Fitting a nanobody to the charged sheet of a YwqK family antitoxin

An exposed β-sheet that mixes aromatic rings with acidic and basic side chains poses an awkward chemical problem. A binder has to cover the nonpolar surface while replacing the water around any polar group it buries, and opposite charges may lie only a few residues apart. The target here, a YwqK family antitoxin of a toxin-antitoxin system from Rhodospirillales (possibly one domain of the protein), offered such a surface to a 118-residue nanobody. All structures and effects described came from computational prediction rather than measurement, and real binding may differ.

Target sequence: MGLFEWIVLGQIMLLLYASNHITKQLGFIFEKLNEQTPIISIEDLVEREGLKYVKFTDIPLTGPAEGKDEDGFFVKRNYKDGKLNGVYEYYDNKGQLDSKRTYRNGELV

Starting nanobody sequence: QVQLVESGGGLVQPGGSLRLSCAASGFTDGIIVTNWYRQVPGQGLEWVTSIFRSGSTSYADSVKGRFTVSRDNPKSTVSLQMNSLKPEDTGVYYCMAITFLSPGKNHWGQGTQVTVSS

This is the structural model for those sequences.
């Protein structure tokens, strides 16, 4: 465990007993960590037994994925345990957000 | 799910016009985009045009300025107005919808024949 993780863990422990500032700090830290997380390309996903995996792995995907779908349209999808979970965004041919819907455990909400 | 039925095909002389319709039924509220494709004899499927849920449209270069796609939301119908038709526009025209219900799965109609000939 590196120095960076120790700093993050220390901040979380210290803020657990404080007021609304802890909640705001955790939200800010989560956003910064999310900005650094690699985004998985849709083209690198395969489906096995109804679940989505990154190619050459045996662990169902949890996290965001984006890229062109099978029909060439740009999408942003969120997965949990290989199933759609969270916001699904669909973009038009001009690269603008066209529509979005939310999924839970693979089902449209 | 979603079911699509094309209509409006037929025989027309070069320079003529046709208007195709794609009537959608079932869960039409979940449609993200409706596309028109055509199957030209001896060739694969060719993308012709798209109309998105937002109303944005796009066209293949071969049909720009001649074809117009539009949507009538109360009737759940997408229309393709084809003007200045050429013999190379001959083929079977299919509409295809993509929905939020089945991401990565396409819903195709049965197709309608368009023949441009003297």
């Amino acid at each position: 465990m590196g120095l960076f993780e120790w700093i993050v863990l220390g901040q979380i422990m210290l803020l657990l007993y404080a007021s609304n500032h802890i909640t705001k700090q955790l939200g800010f830290i989560f956003e910064k960590l999310n900005e650094q997380t690699p985004i998985i390309s849709i083209e690198d996903l395969v489906e096995r037994e109804g679940l989505k995996y990154v190619k050459f792995t045996d662990i169902p995907l949890t996290g965001p994925a984006e890229g062109k779908d099978e029909d060439g349209f740009f999408v942003k999808r969120n997965y949990k345990d290989g199933k759609l979970n969270g916001v699904y965004e669909y973009y038009d041919n001009k690269g603008q957000l066209d529509s979005k819907r939310t999924y839970r455990n693979g089902e449209l909400v | 799910q979603v079911q699509l039925v094309e209509s409006g095909g037929g025989l027309v002389q070069p320079g003529g016009s046709l208007r195709l319709s794609c009537a959608a039924s079932g869960f039409t509220d979940g449609i993200i985009v409706t596309n028109w494709y055509r199957q030209v004899p001896g060739q694969g499927l060719e993308w012709v045009t798209s109309i998105f849920r937002s109303g944005s449209t796009s066209y293949a270069d071969s049909v720009k300025g001649r074809f117009t796609v539009s949507r009538d939301n109360p009737k759940s119908t997408v229309s393709l107005q084809m003007n200045s038709l050429k013999p190379e526009d001959t083929g079977v025209y299919y509409c295809m919808a993509i929905t939020f219900l089945s991401p990565g799965k396409n819903h195709w109609g049965q197709g309608t024949q368009v023949t441009v000939s003297s």

Residues are numbered sequentially along each chain, without an antibody numbering scheme. At each step a script applied one or more mutations to the parent, meaning the best design up to that point. Mutations were always in the binder. The starting design, which served as the first parent, could not be placed on the target with any confidence.

Step 1 compared F100Y, in CDR3, with the parent, and the computed outcome was negative for binding. The mutation added a hydroxyl to the ring, making its tip polar. Neither version settled into a reliable pose, so there were no contacts to explain the decline, and F100 stayed.

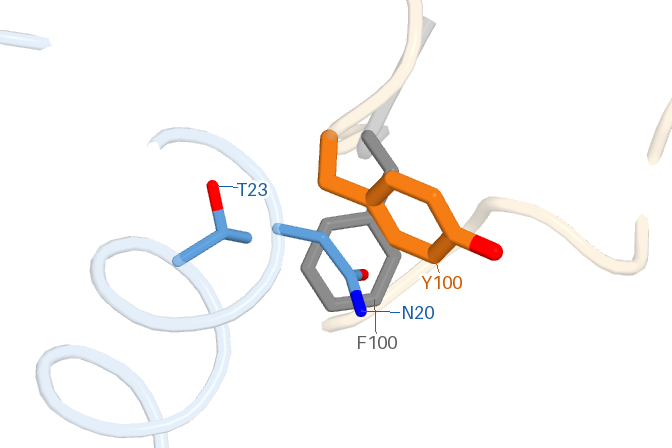
F100Y near target N20 and T23, with the old binder laid onto the new pose; in the close-ups the old side chain is gray, the new one orange and target residues blue. Here and below, any dashes link polar atoms that lie close in one sampled model; some don't hold up in repeat predictions, and the text doesn't count them.

In step 2, S58H was worth a look because it was predicted to impair binding. It replaced a small CDR2 hydroxyl with a bulkier imidazole ring. The binder's placement remained uncertain, leaving no basis for blaming either size or polarity. The serine was kept.

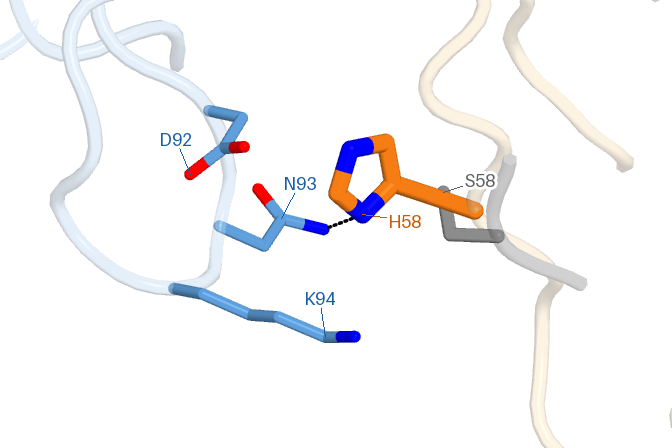
S58H with target D92, N93 and K94.

As far as predicted binding went, G104L in step 3 was detrimental. Leucine would restrict a CDR3 backbone that glycine left flexible, and would add a greasy side chain. With no dependable complex before or after, the cause stayed unknown, and the mutation was dropped.

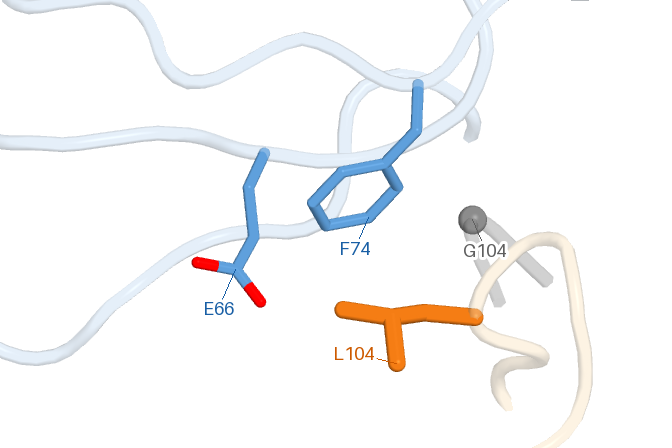
G104L near target E66 and F74, with the old binder laid onto the new pose.

Step 4 set P103N against the parent, with a negative result for modelled binding. This CDR3 mutation exchanged a rigid, nonpolar ring for a more flexible, polar residue. Again no trustworthy interface emerged to account for the result, and the proline remained.

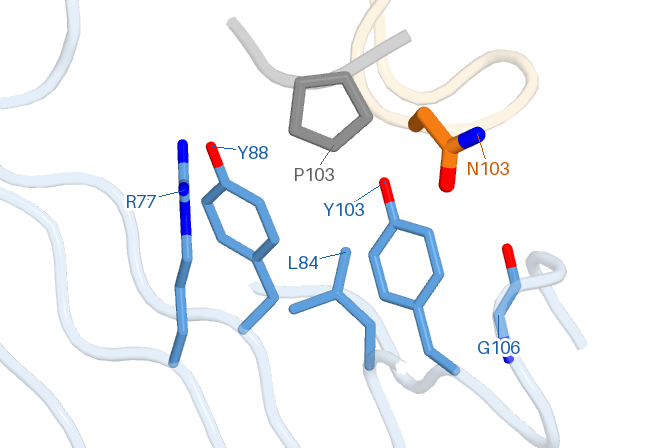
P103N with target R77, L84, Y88, Y103 and G106.

N106R, in step 5, deserved attention because it improved predicted binding. Where the asparagine version had lacked a settled pose, the new CDR3 arginine lay against target D71 and formed a salt bridge with it. D71 belongs to an acidic stretch, D69, E70 and D71, that runs from a strand into a loop. A long, positively charged side chain suits such a patch, and this pairing plausibly helped fix the binder's orientation. The N106R design became the parent.

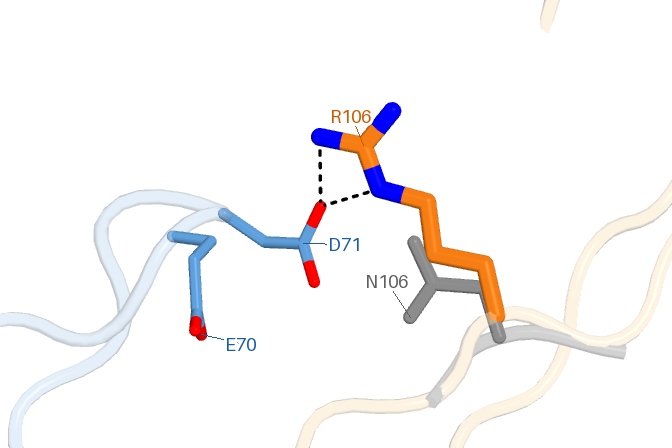
N106R with target E70 and D71.

For expected binding, S54P in step 6 was severely detrimental. In the parent, this CDR2 serine hydrogen-bonded to the target's strand residue D98 through both its backbone and its side chain. With proline, the model no longer placed the binder reliably. Proline has neither a hydroxyl nor a backbone NH and also constrains the loop, so it probably could not sustain that polar attachment. S54 was retained.

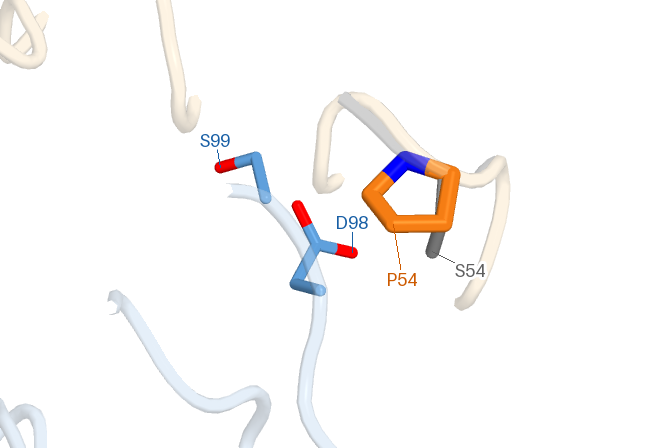
S54P with target D98 and S99, the variant laid onto the earlier design's pose.

Step 7 computed S50E against the parent, and the outcome was negative for binding. The CDR2 serine had only grazed target F73, and the glutamate version lost its well-defined pose. A larger, charged group beside a phenyl ring may have given up water without finding a partner in return. The mutation was discarded.

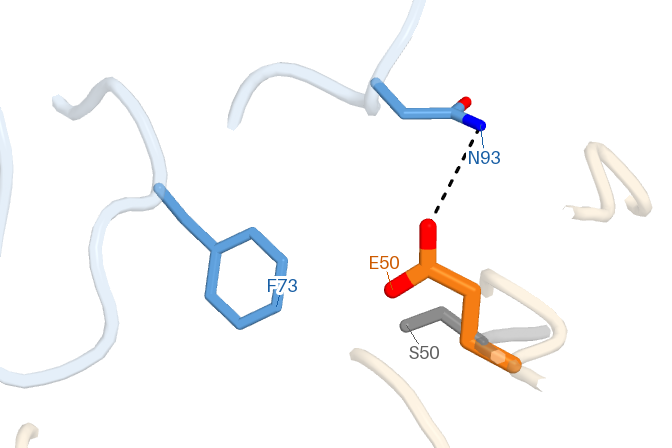
S50E with target F73 and N93.

L101M, in step 8, was of interest because it left predicted binding about where it was. The CDR3 leucine had made no consistent contact with the target, whereas methionine reached the target's loop residue L108. The two nonpolar side chains were chemically compatible, but the added contact brought no evident benefit, and the parent kept its leucine.

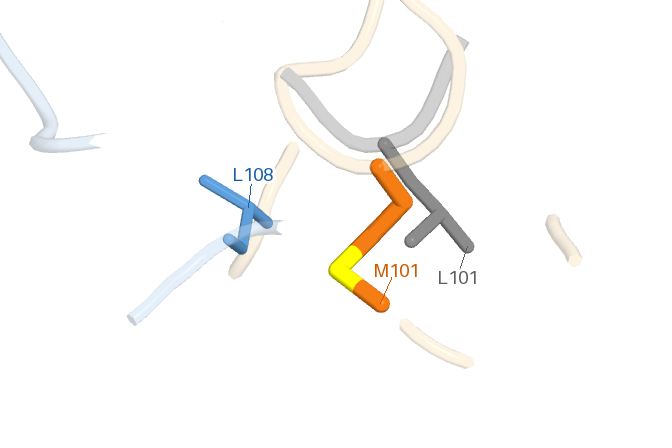
L101M with target L108.

As far as modelled binding was concerned, R106L in step 9 was strongly detrimental. It removed the arginine that had rested against target D71 and paired with its charge, and the pose became uncertain again. Leucine could supply nonpolar bulk but no salt bridge. Since neutral asparagine had also left the complex unsettled, the positive charge was the likely reason arginine did better. R106 stayed.

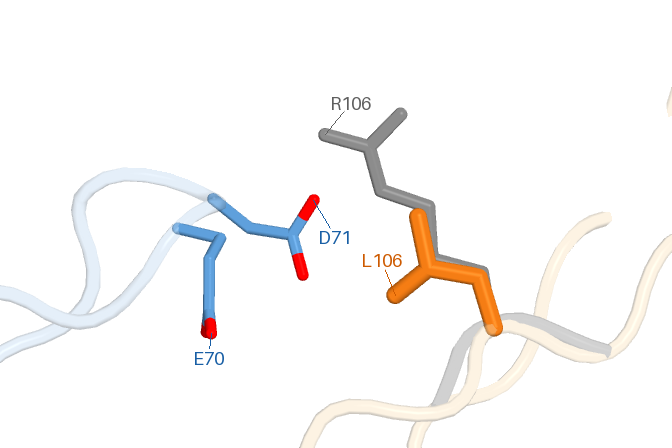
R106L with target E70 and D71, the variant laid onto the earlier design's pose.

Step 10 compared S50T, T57S and G104S together with the parent, and the computed outcome was flat for binding. In CDR2, threonine's extra methyl turned a marginal contact with target F73 into proper packing, while position 57 shifted from brushing target K94 to brushing N93. In CDR3, position 104 lost its faint contact with target E70.

The rest of the interface rearranged as well. Binder D29 gained a backbone hydrogen bond to target R101, the hydrogen bond to target N93 passed from binder S58 to S56, and S58 no longer rested on N93. Binder F100 took over from P103 in touching target Y103. Gains and losses may have cancelled, though the individual effects could not be separated. None of the three mutations was carried forward.

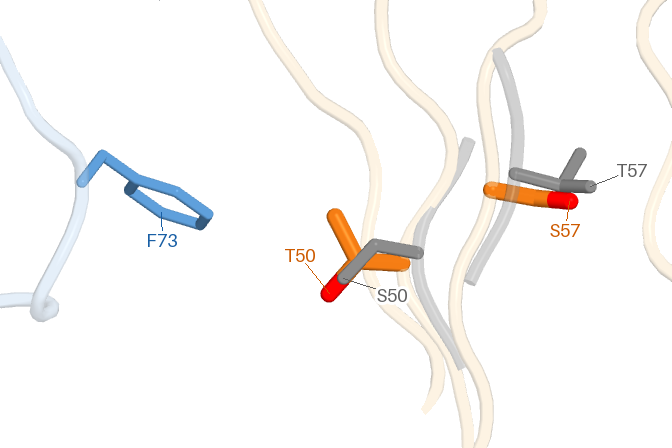
S50T and T57S with target F73.

In step 11, D29Y merited a look because it greatly impaired predicted binding. The CDR1 aspartate had been in only slight contact with target R101, yet the tyrosine version could not be docked with confidence. So light a contact did not explain so large a fall. The ring may have been too bulky for this loop, or the acid may have helped at a distance from the arginine. D29 was kept.

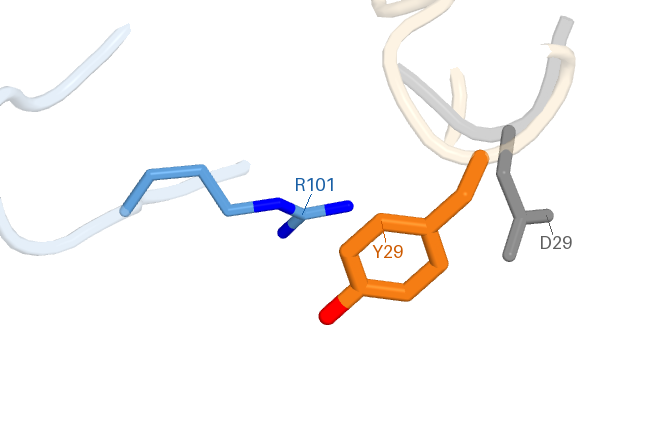
D29Y with target R101.

In terms of predicted binding, R53E in step 12 was highly beneficial. The CDR2 arginine had made a backbone hydrogen bond to target D98 and lain against S99, but it had also held a positive charge close to target R101. Glutamate preserved the D98 and S99 contacts and formed a salt bridge with R101. Turning repulsion into attraction while leaving the local fit intact most likely accounted for the size of the gain. This design, carrying R53E and N106R, became the parent.

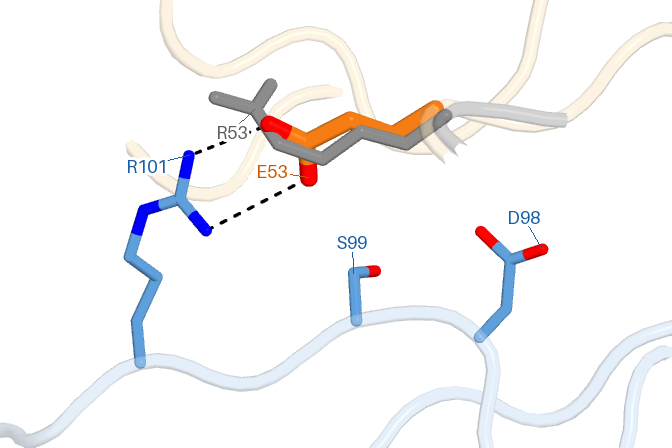
R53E with target D98, S99 and R101.

Step 13 set F27Y, D29N and S54V against that parent, and the computed outcome was strongly negative for binding. The two CDR1 mutations changed little in the contacts: position 27 still skimmed target L108, and position 29 kept the backbone hydrogen bond to target R101 that this parent had. Valine at 54 touched target D98 but lost both the backbone and side-chain hydrogen bonds, leaving a nonpolar group against a carboxylate. That made S54V the leading suspect, in line with the proline result, although the lost charge at 29 or the new hydroxyl at 27 could have contributed. All three were dropped.

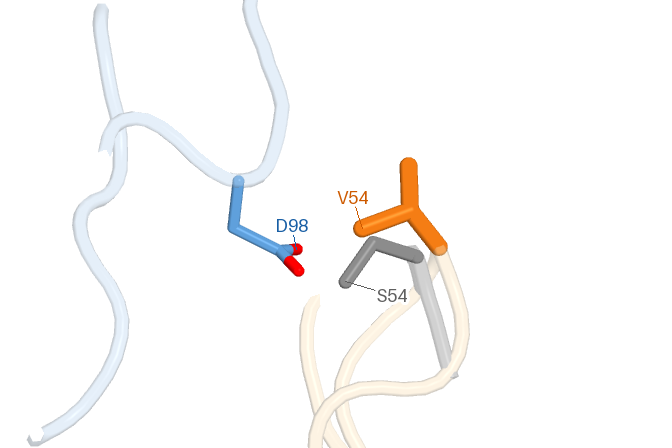
S54V with target D98.

F100M, in step 14, was notable because it sharply weakened predicted binding. The CDR3 phenylalanine had spread across target S99, K100, R101 and L108. Methionine kept only the contact with R101, along with the backbone hydrogen bond to target Y103. A broad, flat ring apparently covered this stretch, including the hydrocarbon stems of lysine and arginine, better than a narrow, flexible chain. Tyrosine had also fared worse, albeit in an unsettled complex, so an aromatic ring alone may not have been enough. F100 remained.

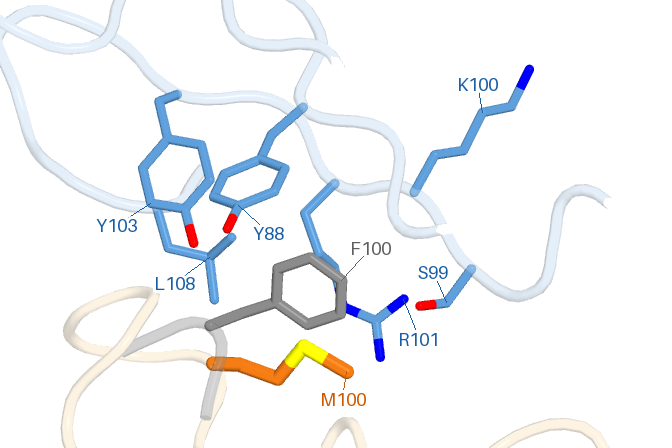
F100M with target Y88, S99, K100, R101, Y103 and L108.

As far as expected binding went, the combination of I32L, S54R and R106S in step 15 was detrimental. Leucine at 32, in CDR1, met target Y90 as isoleucine had. Arginine at 54 kept the backbone hydrogen bond to target D98 and lay against that residue, but lost the side-chain hydrogen bond and made no salt bridge in its place. Serine at 106 gave up the salt bridge to target D71 and a hydrogen bond to the backbone of E70, leaving only a light touch on D71.

Elsewhere, binder E53 gained a hydrogen bond to target S99 but came close to the like charge of D98, binder M96 reached target D71, and binder F100 slipped off target K100. The losses at 54 and 106 fitted the earlier steps, but no single mutation could be assigned the decline. The parent was unchanged.

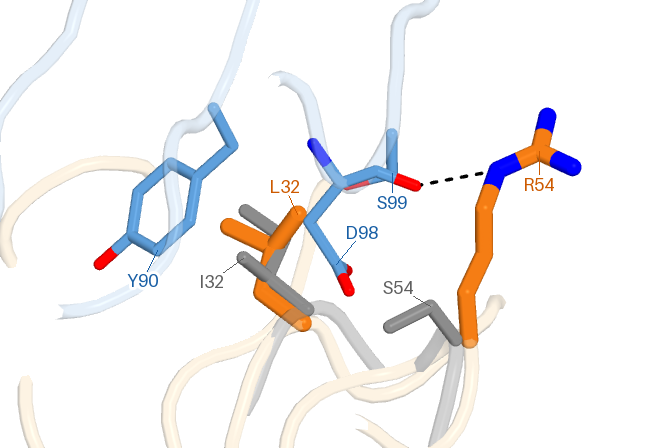
I32L and S54R with target Y90, D98 and S99.

Step 16 computed F52W against the parent, with a heavily negative outcome for binding. The CDR2 phenylalanine had nestled among target F73, Y90, D92, N93 and D98. Tryptophan kept all of those neighbours, reached Y91 too and added a hydrogen bond to N93. Binder D29 also came against target L108, while binder S56 lost its packing with D92. The contacts did not explain the fall, since they looked richer on balance. One possibility was that the larger ring strained an already well-filled space. F52 was kept.

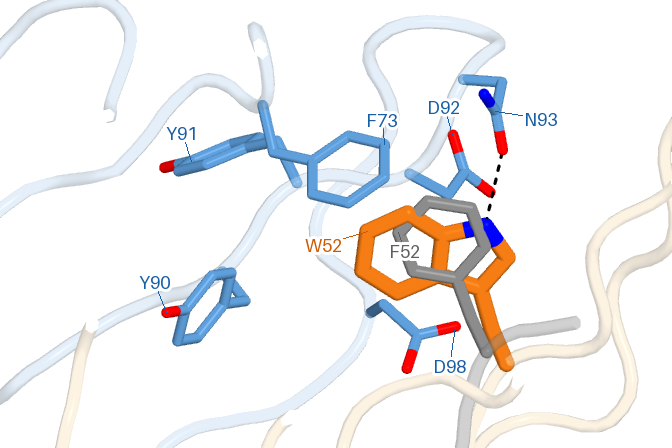
F52W with target F73, Y90, Y91, D92, N93 and D98.

In step 17, G30S, T57I and G104E were worth a look because together they improved predicted binding. Position 30 in CDR1 still only brushed target R101, as position 57 in CDR2 did target K94. The visible change was in CDR3, where glycine had scarcely met target E70. Glutamate at 104 lay along target R77 and formed salt bridges with R77 and K52, although it also approached the like-charged E47. Binder R106 gained a salt bridge to target D69, and binder P103 lost contact with target Y103.

An acid could exploit these basic strand residues in a way that the leucine and serine tried earlier could not. G104E was therefore the most plausible source of the gain, but it was never tested alone. All three mutations were carried forward.

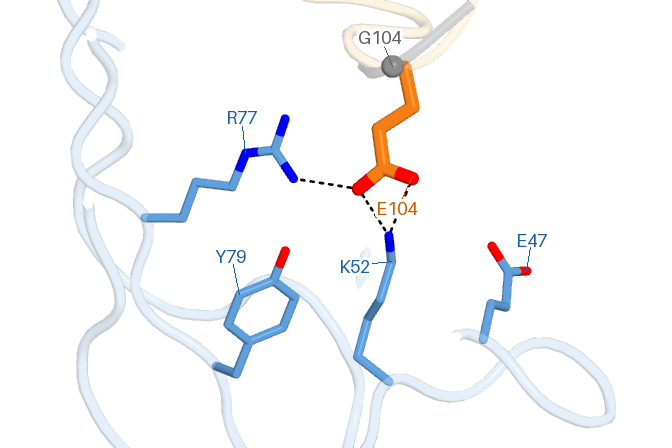
G104E with target E47, K52, R77 and Y79.

That design was the best overall. It differed from the start by G30S, R53E, T57I, G104E and N106R, had a confidently modelled interface and was predicted to bind far better.

Final nanobody sequence: QVQLVESGGGLVQPGGSLRLSCAASGFTDSIIVTNWYRQVPGQGLEWVTSIFESGSISYADSVKGRFTVSRDNPKSTVSLQMNSLKPEDTGVYYCMAITFLSPEKRHWGQGTQVTVSS

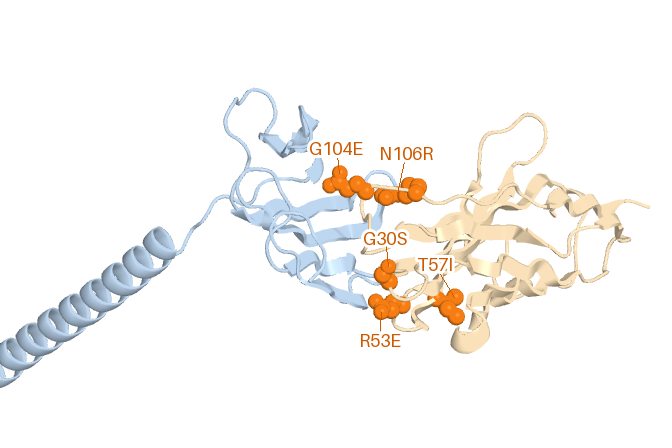
The whole final complex, with the target pale blue, the binder pale orange and the side chains that differ from the start shown as orange spheres.

For this target, the predictions favored charges matched patch by patch around a nonpolar centre. The best-supported choices were glutamate at binder position 53, facing target R101, and arginine at 106, facing target D69 and D71. Glutamate at 104, facing target K52 and R77, was favored with less certainty. In the centre, binder V33, N35, F52 and I98 covered target F73, binder I32 met target Y90, and binder P103 met target Y88. Phenylalanine was the preferred residue at both 52 and 100, the latter spanning target S99 to R101 and L108. Small hydroxyl side chains suited the polar margin, with binder S54 hydrogen-bonding to target D98, S56 to D92 and S58 to N93.

The predictions argued against a positive charge beside target R101, a neutral residue at binder 106, and any replacement at 54 that gave up the hydrogen bonds to target D98. They also disfavored glutamate at 50, tyrosine at 29, tryptophan at 52 and methionine at 100. Extra contact alone did not reliably improve predicted binding, and the clearest gains came with charges placed opposite suitable partners.